# Varying a minibinder against a Synechococcus DUF1830 protein

The target is a DUF1830 domain-containing protein from Synechococcus.

Target sequence: MEYCYHNRSAALVVLRSDQEDFYMEKVAFPFDMVSFNAPAAAKVFVWGYCNGSVEVIDSFIVGESDDCS

Starting binder: SPLSLERRIREKIKSLIRAVEEAKRLFRRLRGPNGVTFRVPLDENHTITVKFTFLPGGYLLLTFEVRDKGGNLVARAEGVVDLYAN

This is the structural model for those sequences.
Amino acid sequence: MEYCYHNRSAALVVLRSDQEDFYMEKVAFPFDMVSFNAPAAAKVFVWGYCNGSVEVIDSFIVGESDDCS
Amino acid sequence: SPLSLERRIREKIKSLIRAVEEAKRLFRRLRGPNGVTFRVPLDENHTITVKFTFLPGGYLLLTFEVRDKGGNLVARAEGVVDLYAN
Repeated sequence: MEYCYHNRSAALVVLRSDQEDFYMEKVAFPFDMVSFNAPAAAKVFVWGYCNGSVEVIDSFIVGESDDCS
Repeated sequence: SPLSLERRIREKIKSLIRAVEEAKRLFRRLRGPNGVTFRVPLDENHTITVKFTFLPGGYLLLTFEVRDKGGNLVARAEGVVDLYAN
């Protein structure tokens, strides 16, 4: 299945998933939309640089609305 | 925009390189997307493909290819980021 993520910030982020049936590491530039193939219900972590450290700044499950968070 | 395509390409590529420069600490820590290509829209009719190549010595080579809707290559460029400078 093909999904899309929109980086709505001015900062570059990295989308990562490392689960049994799905590995992904994909750059999303500021304000960019990126597409990727993922299994249903895969969880994706959004990594960014915040307050002097690299950390997970967001996460989502593919196929869910952002409003469900 | 009244800017020529060539100028829009150059300005967009500069902004992408700057975004990577500002995110050096992500690329120092994460394994990174070595050898993987990414698509970034330039406008409704053009897309930039960005490839990341991690080089010895802590350098990151960025390779850009700009294609139109038909998939035709209209420009190619490179940039280098020193991940451990500054």

Every structure and binding outcome here is a computational prediction, and none has been measured.

## Round 1: P33L

What happens when leucine replaces Pro33 in a binder loop? Predicted binding holds level, so the parent, meaning the best design so far, stays the same. Proline touches the target's Val27, and leucine reaches Glu25 as well, to no evident advantage.

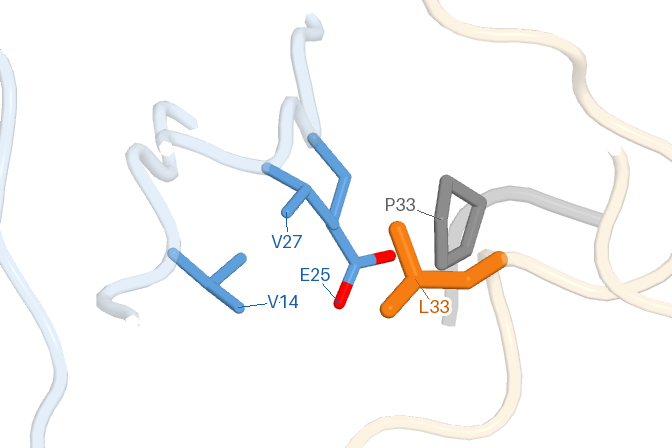
P33L near target Val14, Glu25 and Val27, with the old side chain gray, the new one orange and target residues blue. Throughout, dashed lines are the polar contacts of just the one model drawn; the text goes by what most predictions agree on, which may be fewer bonds.

## Round 2: R25P

How does proline fare in place of Arg25, in the binder's first helix? It is predicted to improve binding and joins the parent. Both residues lie against target Tyr49, and binder Leu26 loses its contact with target Val54. The contacts do not explain the gain, and proline usually strains a helix.

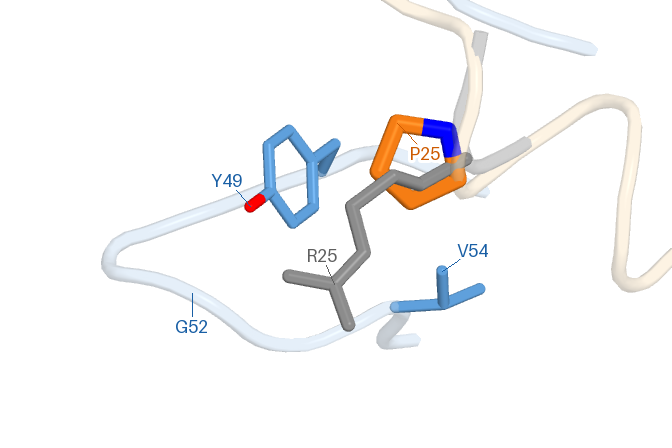
R25P beside target Tyr49 and Val54.

## Round 3: L26I

Does it matter if Leu26, next along the binder helix, becomes isoleucine? Predicted binding hardly moves, and leucine stays. Isoleucine keeps target Val14 and Gly48 but trades Val13 and Trp47 for Tyr49. New contacts may compensate: binder Phe27 meets target Val14, and binder Arg29 hydrogen-bonds to the backbone of target Val54.

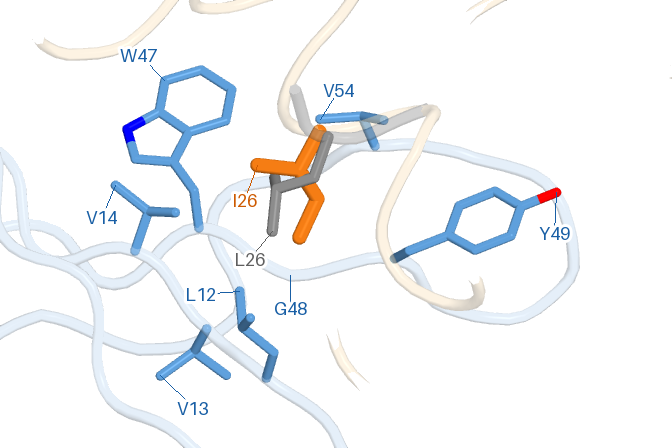
L26I among target Val13, Val14, Trp47, Gly48 and Tyr49.

## Round 4: P33Y

What about tyrosine at the binder's loop residue Pro33? This mutation is predicted to impair binding and is dropped. In this parent, proline touches target Glu25 and Val27, whereas tyrosine retains only Glu25. Its large ring may fit poorly against the valine.

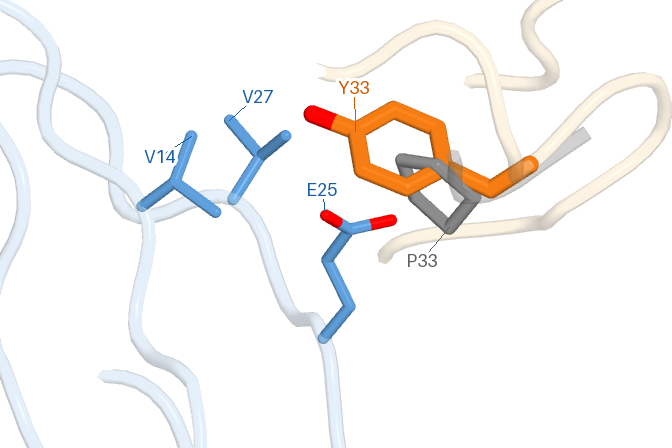
P33Y near target Val14, Glu25 and Val27.

## Round 5: R29A

What comes of trimming the binder's helical Arg29 to alanine? Binding is predicted to stay much the same, so the parent keeps arginine. Either residue touches target Val54, which suggests that the charged tip adds little.

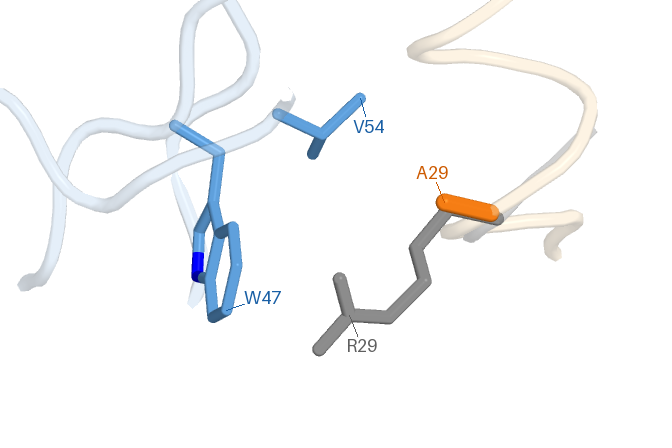
R29A beside target Trp47 and Val54.

## Round 6: F38T

What if Phe38, on the binder's first strand, becomes threonine? The change is predicted to improve binding and is carried forward. Phenylalanine rests against target Lys26 and Val27, while threonine hydrogen-bonds to the Val27 backbone and touches target Phe29. Among other shifts, the backbone of binder Thr37 gains a hydrogen bond to target Lys26. A small hydroxyl-bearing residue probably suits this target strand because it can pair with an exposed backbone group.

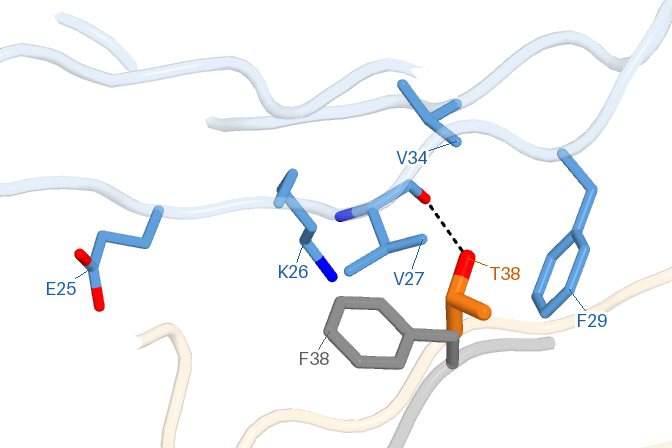
F38T alongside target Lys26, Val27 and Phe29.

## Round 7: V40Y

How does the same binder strand respond to tyrosine at Val40? Predicted binding is essentially unchanged, and valine remains. Tyrosine keeps the contact with target Phe29, adds Val34 and hydrogen-bonds to the Val27 backbone. Losses may cancel these gains, as binder Thr37 gives up its bond to target Lys26 and binder Pro33 leaves target Val14 and Glu25.

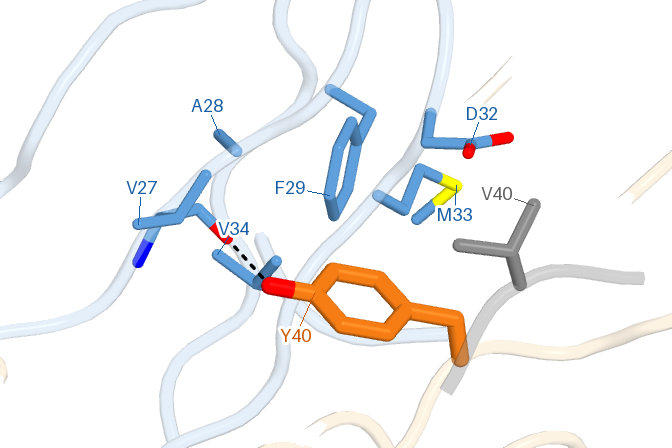
V40Y near target Val27, Phe29 and Val34.

## Round 8: A19S

What does serine do in place of the binder's helical Ala19? It makes little difference to predicted binding and is not kept. Alanine touches target Phe29 and Pro30, and serine only Pro30, so this particular Phe29 contact seems dispensable.

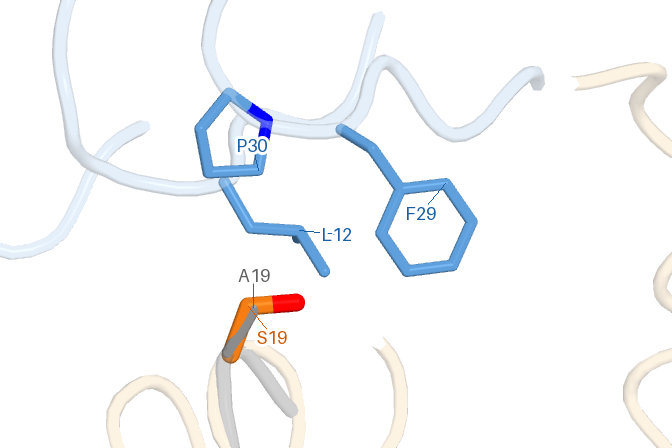
A19S beside target Phe29 and Pro30.

## Round 9: V40I

Would lengthening binder Val40 to isoleucine change anything? Modelled binding stays level, so the strand keeps valine. Isoleucine still meets target Phe29 and extends to Asp32, but a charged carboxylate probably offers little to the added hydrocarbon.

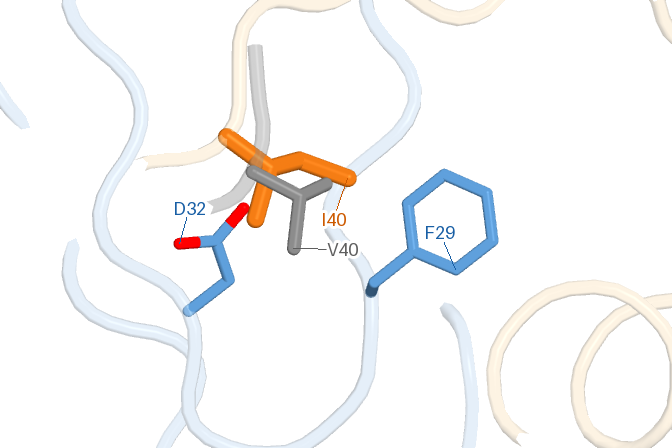
V40I next to target Phe29 and Asp32.

## Round 10: T38V

What follows when the binder's strand residue Thr38 becomes valine? The swap is predicted to impair binding, and threonine stays. Valine has nearly the same shape, with a methyl replacing the hydroxyl. It touches target Val27 but loses both the hydrogen bond to that backbone and the contact with target Phe29. Since threonine outranks both phenylalanine and valine, its hydroxyl is the likely reason.

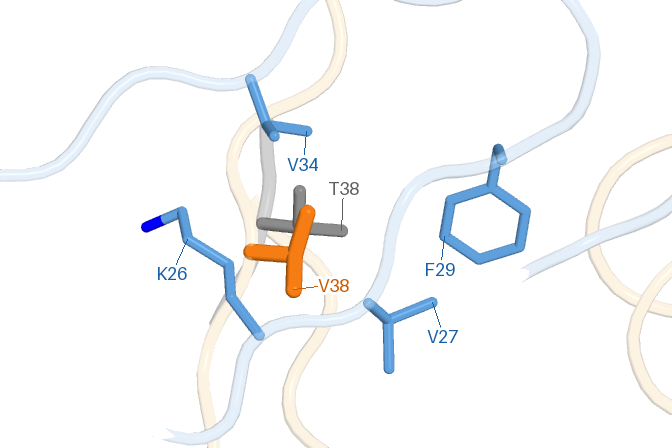
T38V alongside target Val27 and Phe29.

## Round 11: G32H

How does histidine compare with Gly32 in the binder loop? The two are about equal in predicted binding, and glycine is retained. Histidine leans on target Glu25, which glycine only grazes. That gain may be offset by losses nearby, including binder Leu30's contact with target Arg16.

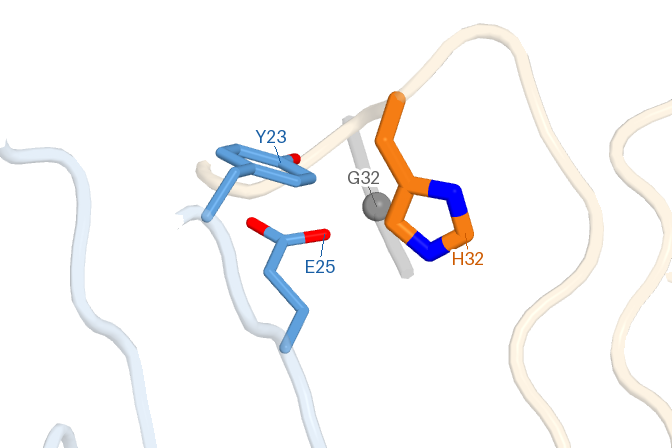
G32H near target Tyr23 and Glu25.

## Round 12: N34H

And histidine at Asn34, further along the binder loop? No real change in binding is predicted, so asparagine stays. It only brushes target Glu25, and histidine finds no lasting partner. Binder Pro33 loses target Val14 and Val27, without apparent cost here.

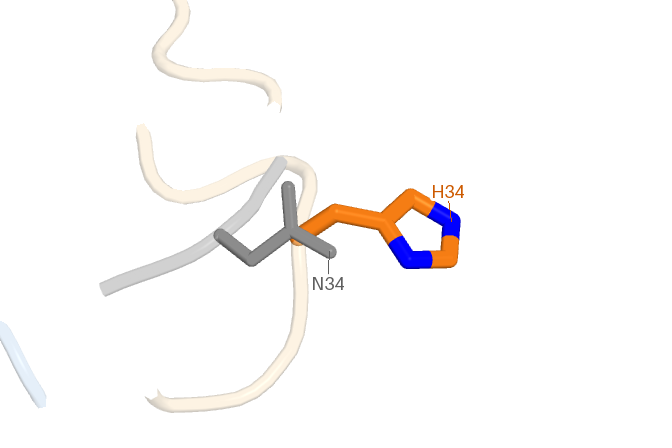
The N34H mutation in close-up.

## Round 13: L16I

What is the effect of turning the binder's helical Leu16 into isoleucine? It is predicted to impair binding and is set aside. Both isomers touch target Phe29, but with isoleucine, binder Ala19 loses that ring and binder Pro33 loses target Glu25. Branching closer to the backbone may alter how the helix sits.

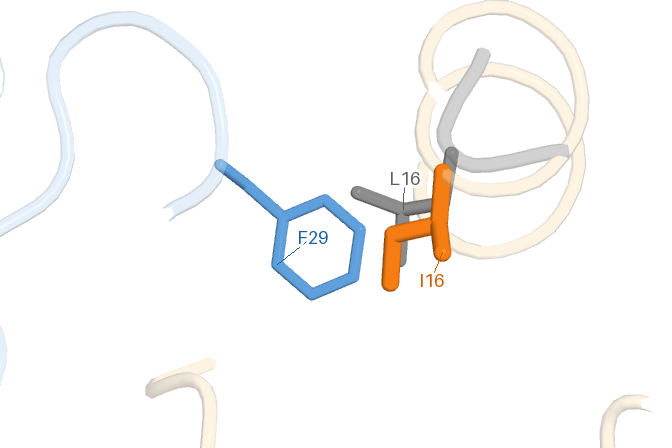
L16I beside target Phe29.

## Round 14: E21K

Does reversing a charge on the binder helix, from Glu21 to lysine, matter? Predicted binding is about the same, and glutamate remains. Neither side chain makes sustained contact with the target, which probably explains the indifference.

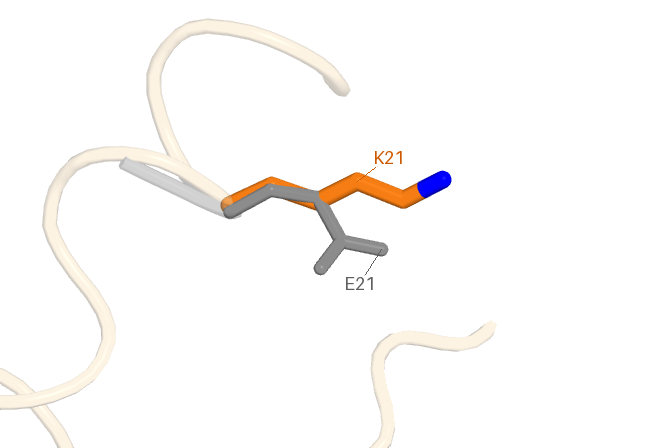
The E21K mutation in close-up.

## Round 15: A23K

What if lysine instead replaces Ala23 on that binder helix? This is predicted to impair binding severely, so the parent keeps alanine. The small methyl group nestles against target Leu12, whereas lysine leaves it for target Ala11 and Tyr49. The binder loop also loses contacts with target Val14, Arg16 and Glu25. A long, charged side chain probably cannot fit here without displacing the binder.

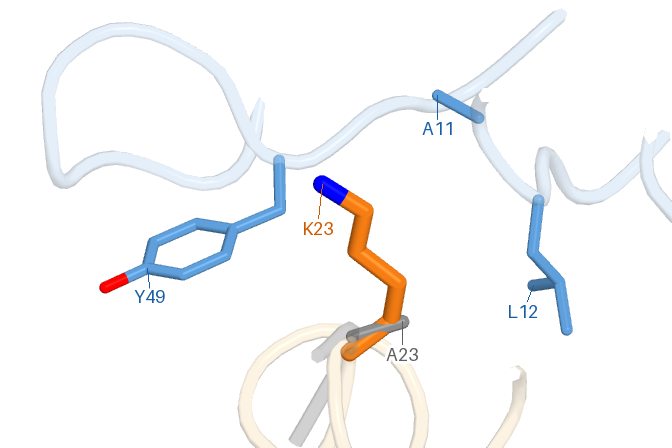
A23K among target Ala11, Leu12 and Tyr49.

## Round 16: P33L

How does leucine at binder Pro33 fare now that the parent carries Pro25 and Thr38? This time it is predicted to improve binding, and it is adopted. Both residues touch target Val14, Glu25 and Val27, and binder Thr37 loses its hydrogen bond to target Lys26, so the contacts alone do not explain the gain. Perhaps the intervening mutations let leucine fit more snugly, since it did not reach Val14 in round 1. A mutation's value can depend on its background.

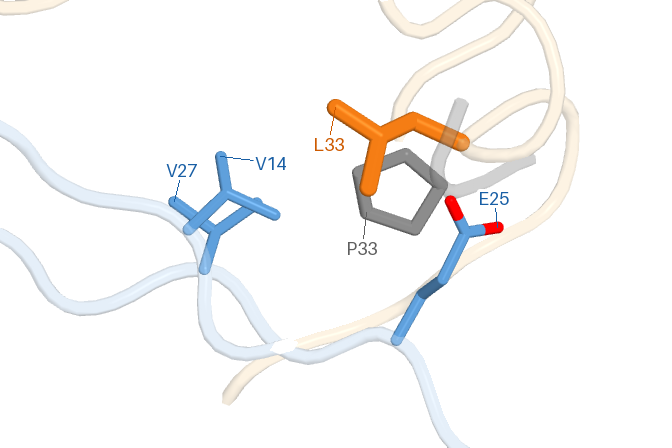
P33L in the later parent, near target Val14, Glu25 and Val27.

## Round 17: L30F

What does phenylalanine do in place of the binder's loop residue Leu30? The ring is predicted to improve binding and becomes part of the parent. It preserves leucine's contacts with target Val14, Arg16 and Trp47 and adds Val54. A broad aromatic side chain plausibly covers this largely nonpolar patch more fully.

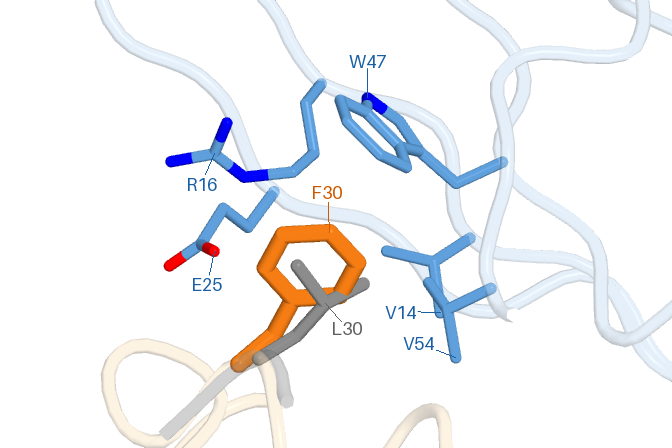
L30F among target Val14, Arg16, Trp47 and Val54.

## Round 18: R39D

What happens when Arg39, on the binder's first strand, becomes aspartate? Computed binding scarcely shifts, and arginine stays. Neither residue engages the target steadily. Side chains alternate sides along a strand, so this one probably points away while its neighbors face the target.

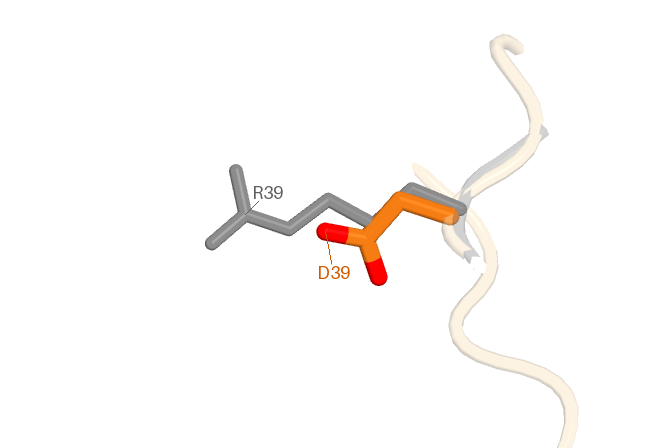
The R39D mutation in close-up.

## Round 19: F30R

How does arginine do in place of the binder loop's Phe30? It is predicted to impair binding, so phenylalanine is kept. Arginine still touches target Trp47 but loses Val14 and Val54, and brings its positive charge close to target Arg16. Repulsion and lost nonpolar contact probably outweigh new hydrogen bonds from the binder backbone to target Glu25 and Lys26.

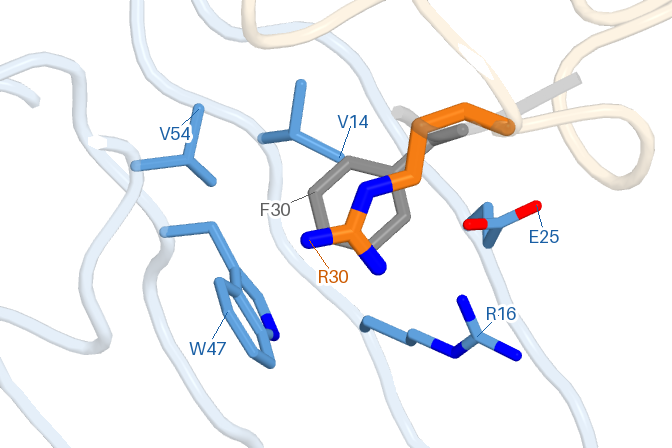
F30R among target Val14, Arg16, Trp47 and Val54.

## The design with R25P, L30F, P33L and F38T

The best design overall carries these four mutations, which together are predicted to improve binding greatly over the start.

Final binder: SPLSLERRIREKIKSLIRAVEEAKPLFRRFRGLNGVTTRVPLDENHTITVKFTFLPGGYLLLTFEVRDKGGNLVARAEGVVDLYAN

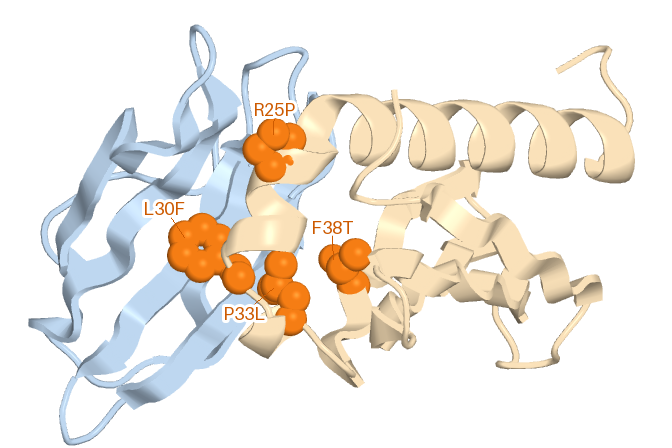
The final complex, with the target pale blue, the binder pale orange and side chains that differ from the start as orange spheres.

What does this target want from a binder? The predictions favor a mostly nonpolar face covering two areas. Around target Val27 and Phe29 gather binder Leu16, Ala19, Val20, Phe27, Val40, Val50 and Phe52, with leucine preferred to isoleucine at position 16. Across target Leu12, Val14, Trp47 and Val54 lie binder Ala23, Leu26 and Phe30, with a small side chain favored at 23 and an aromatic one at 30.

At binder position 38, the models favor threonine, whose hydroxyl can bond to the backbone of target Val27. They also prefer proline at 25, for unclear reasons, and leucine at 33 once those two are present. They argue against lysine at 23, tyrosine at 33, valine at 38 and a positive charge at 30 beside target Arg16. Larger side chains at binder position 40 and charge reversals at 21 and 39 bring no predicted benefit.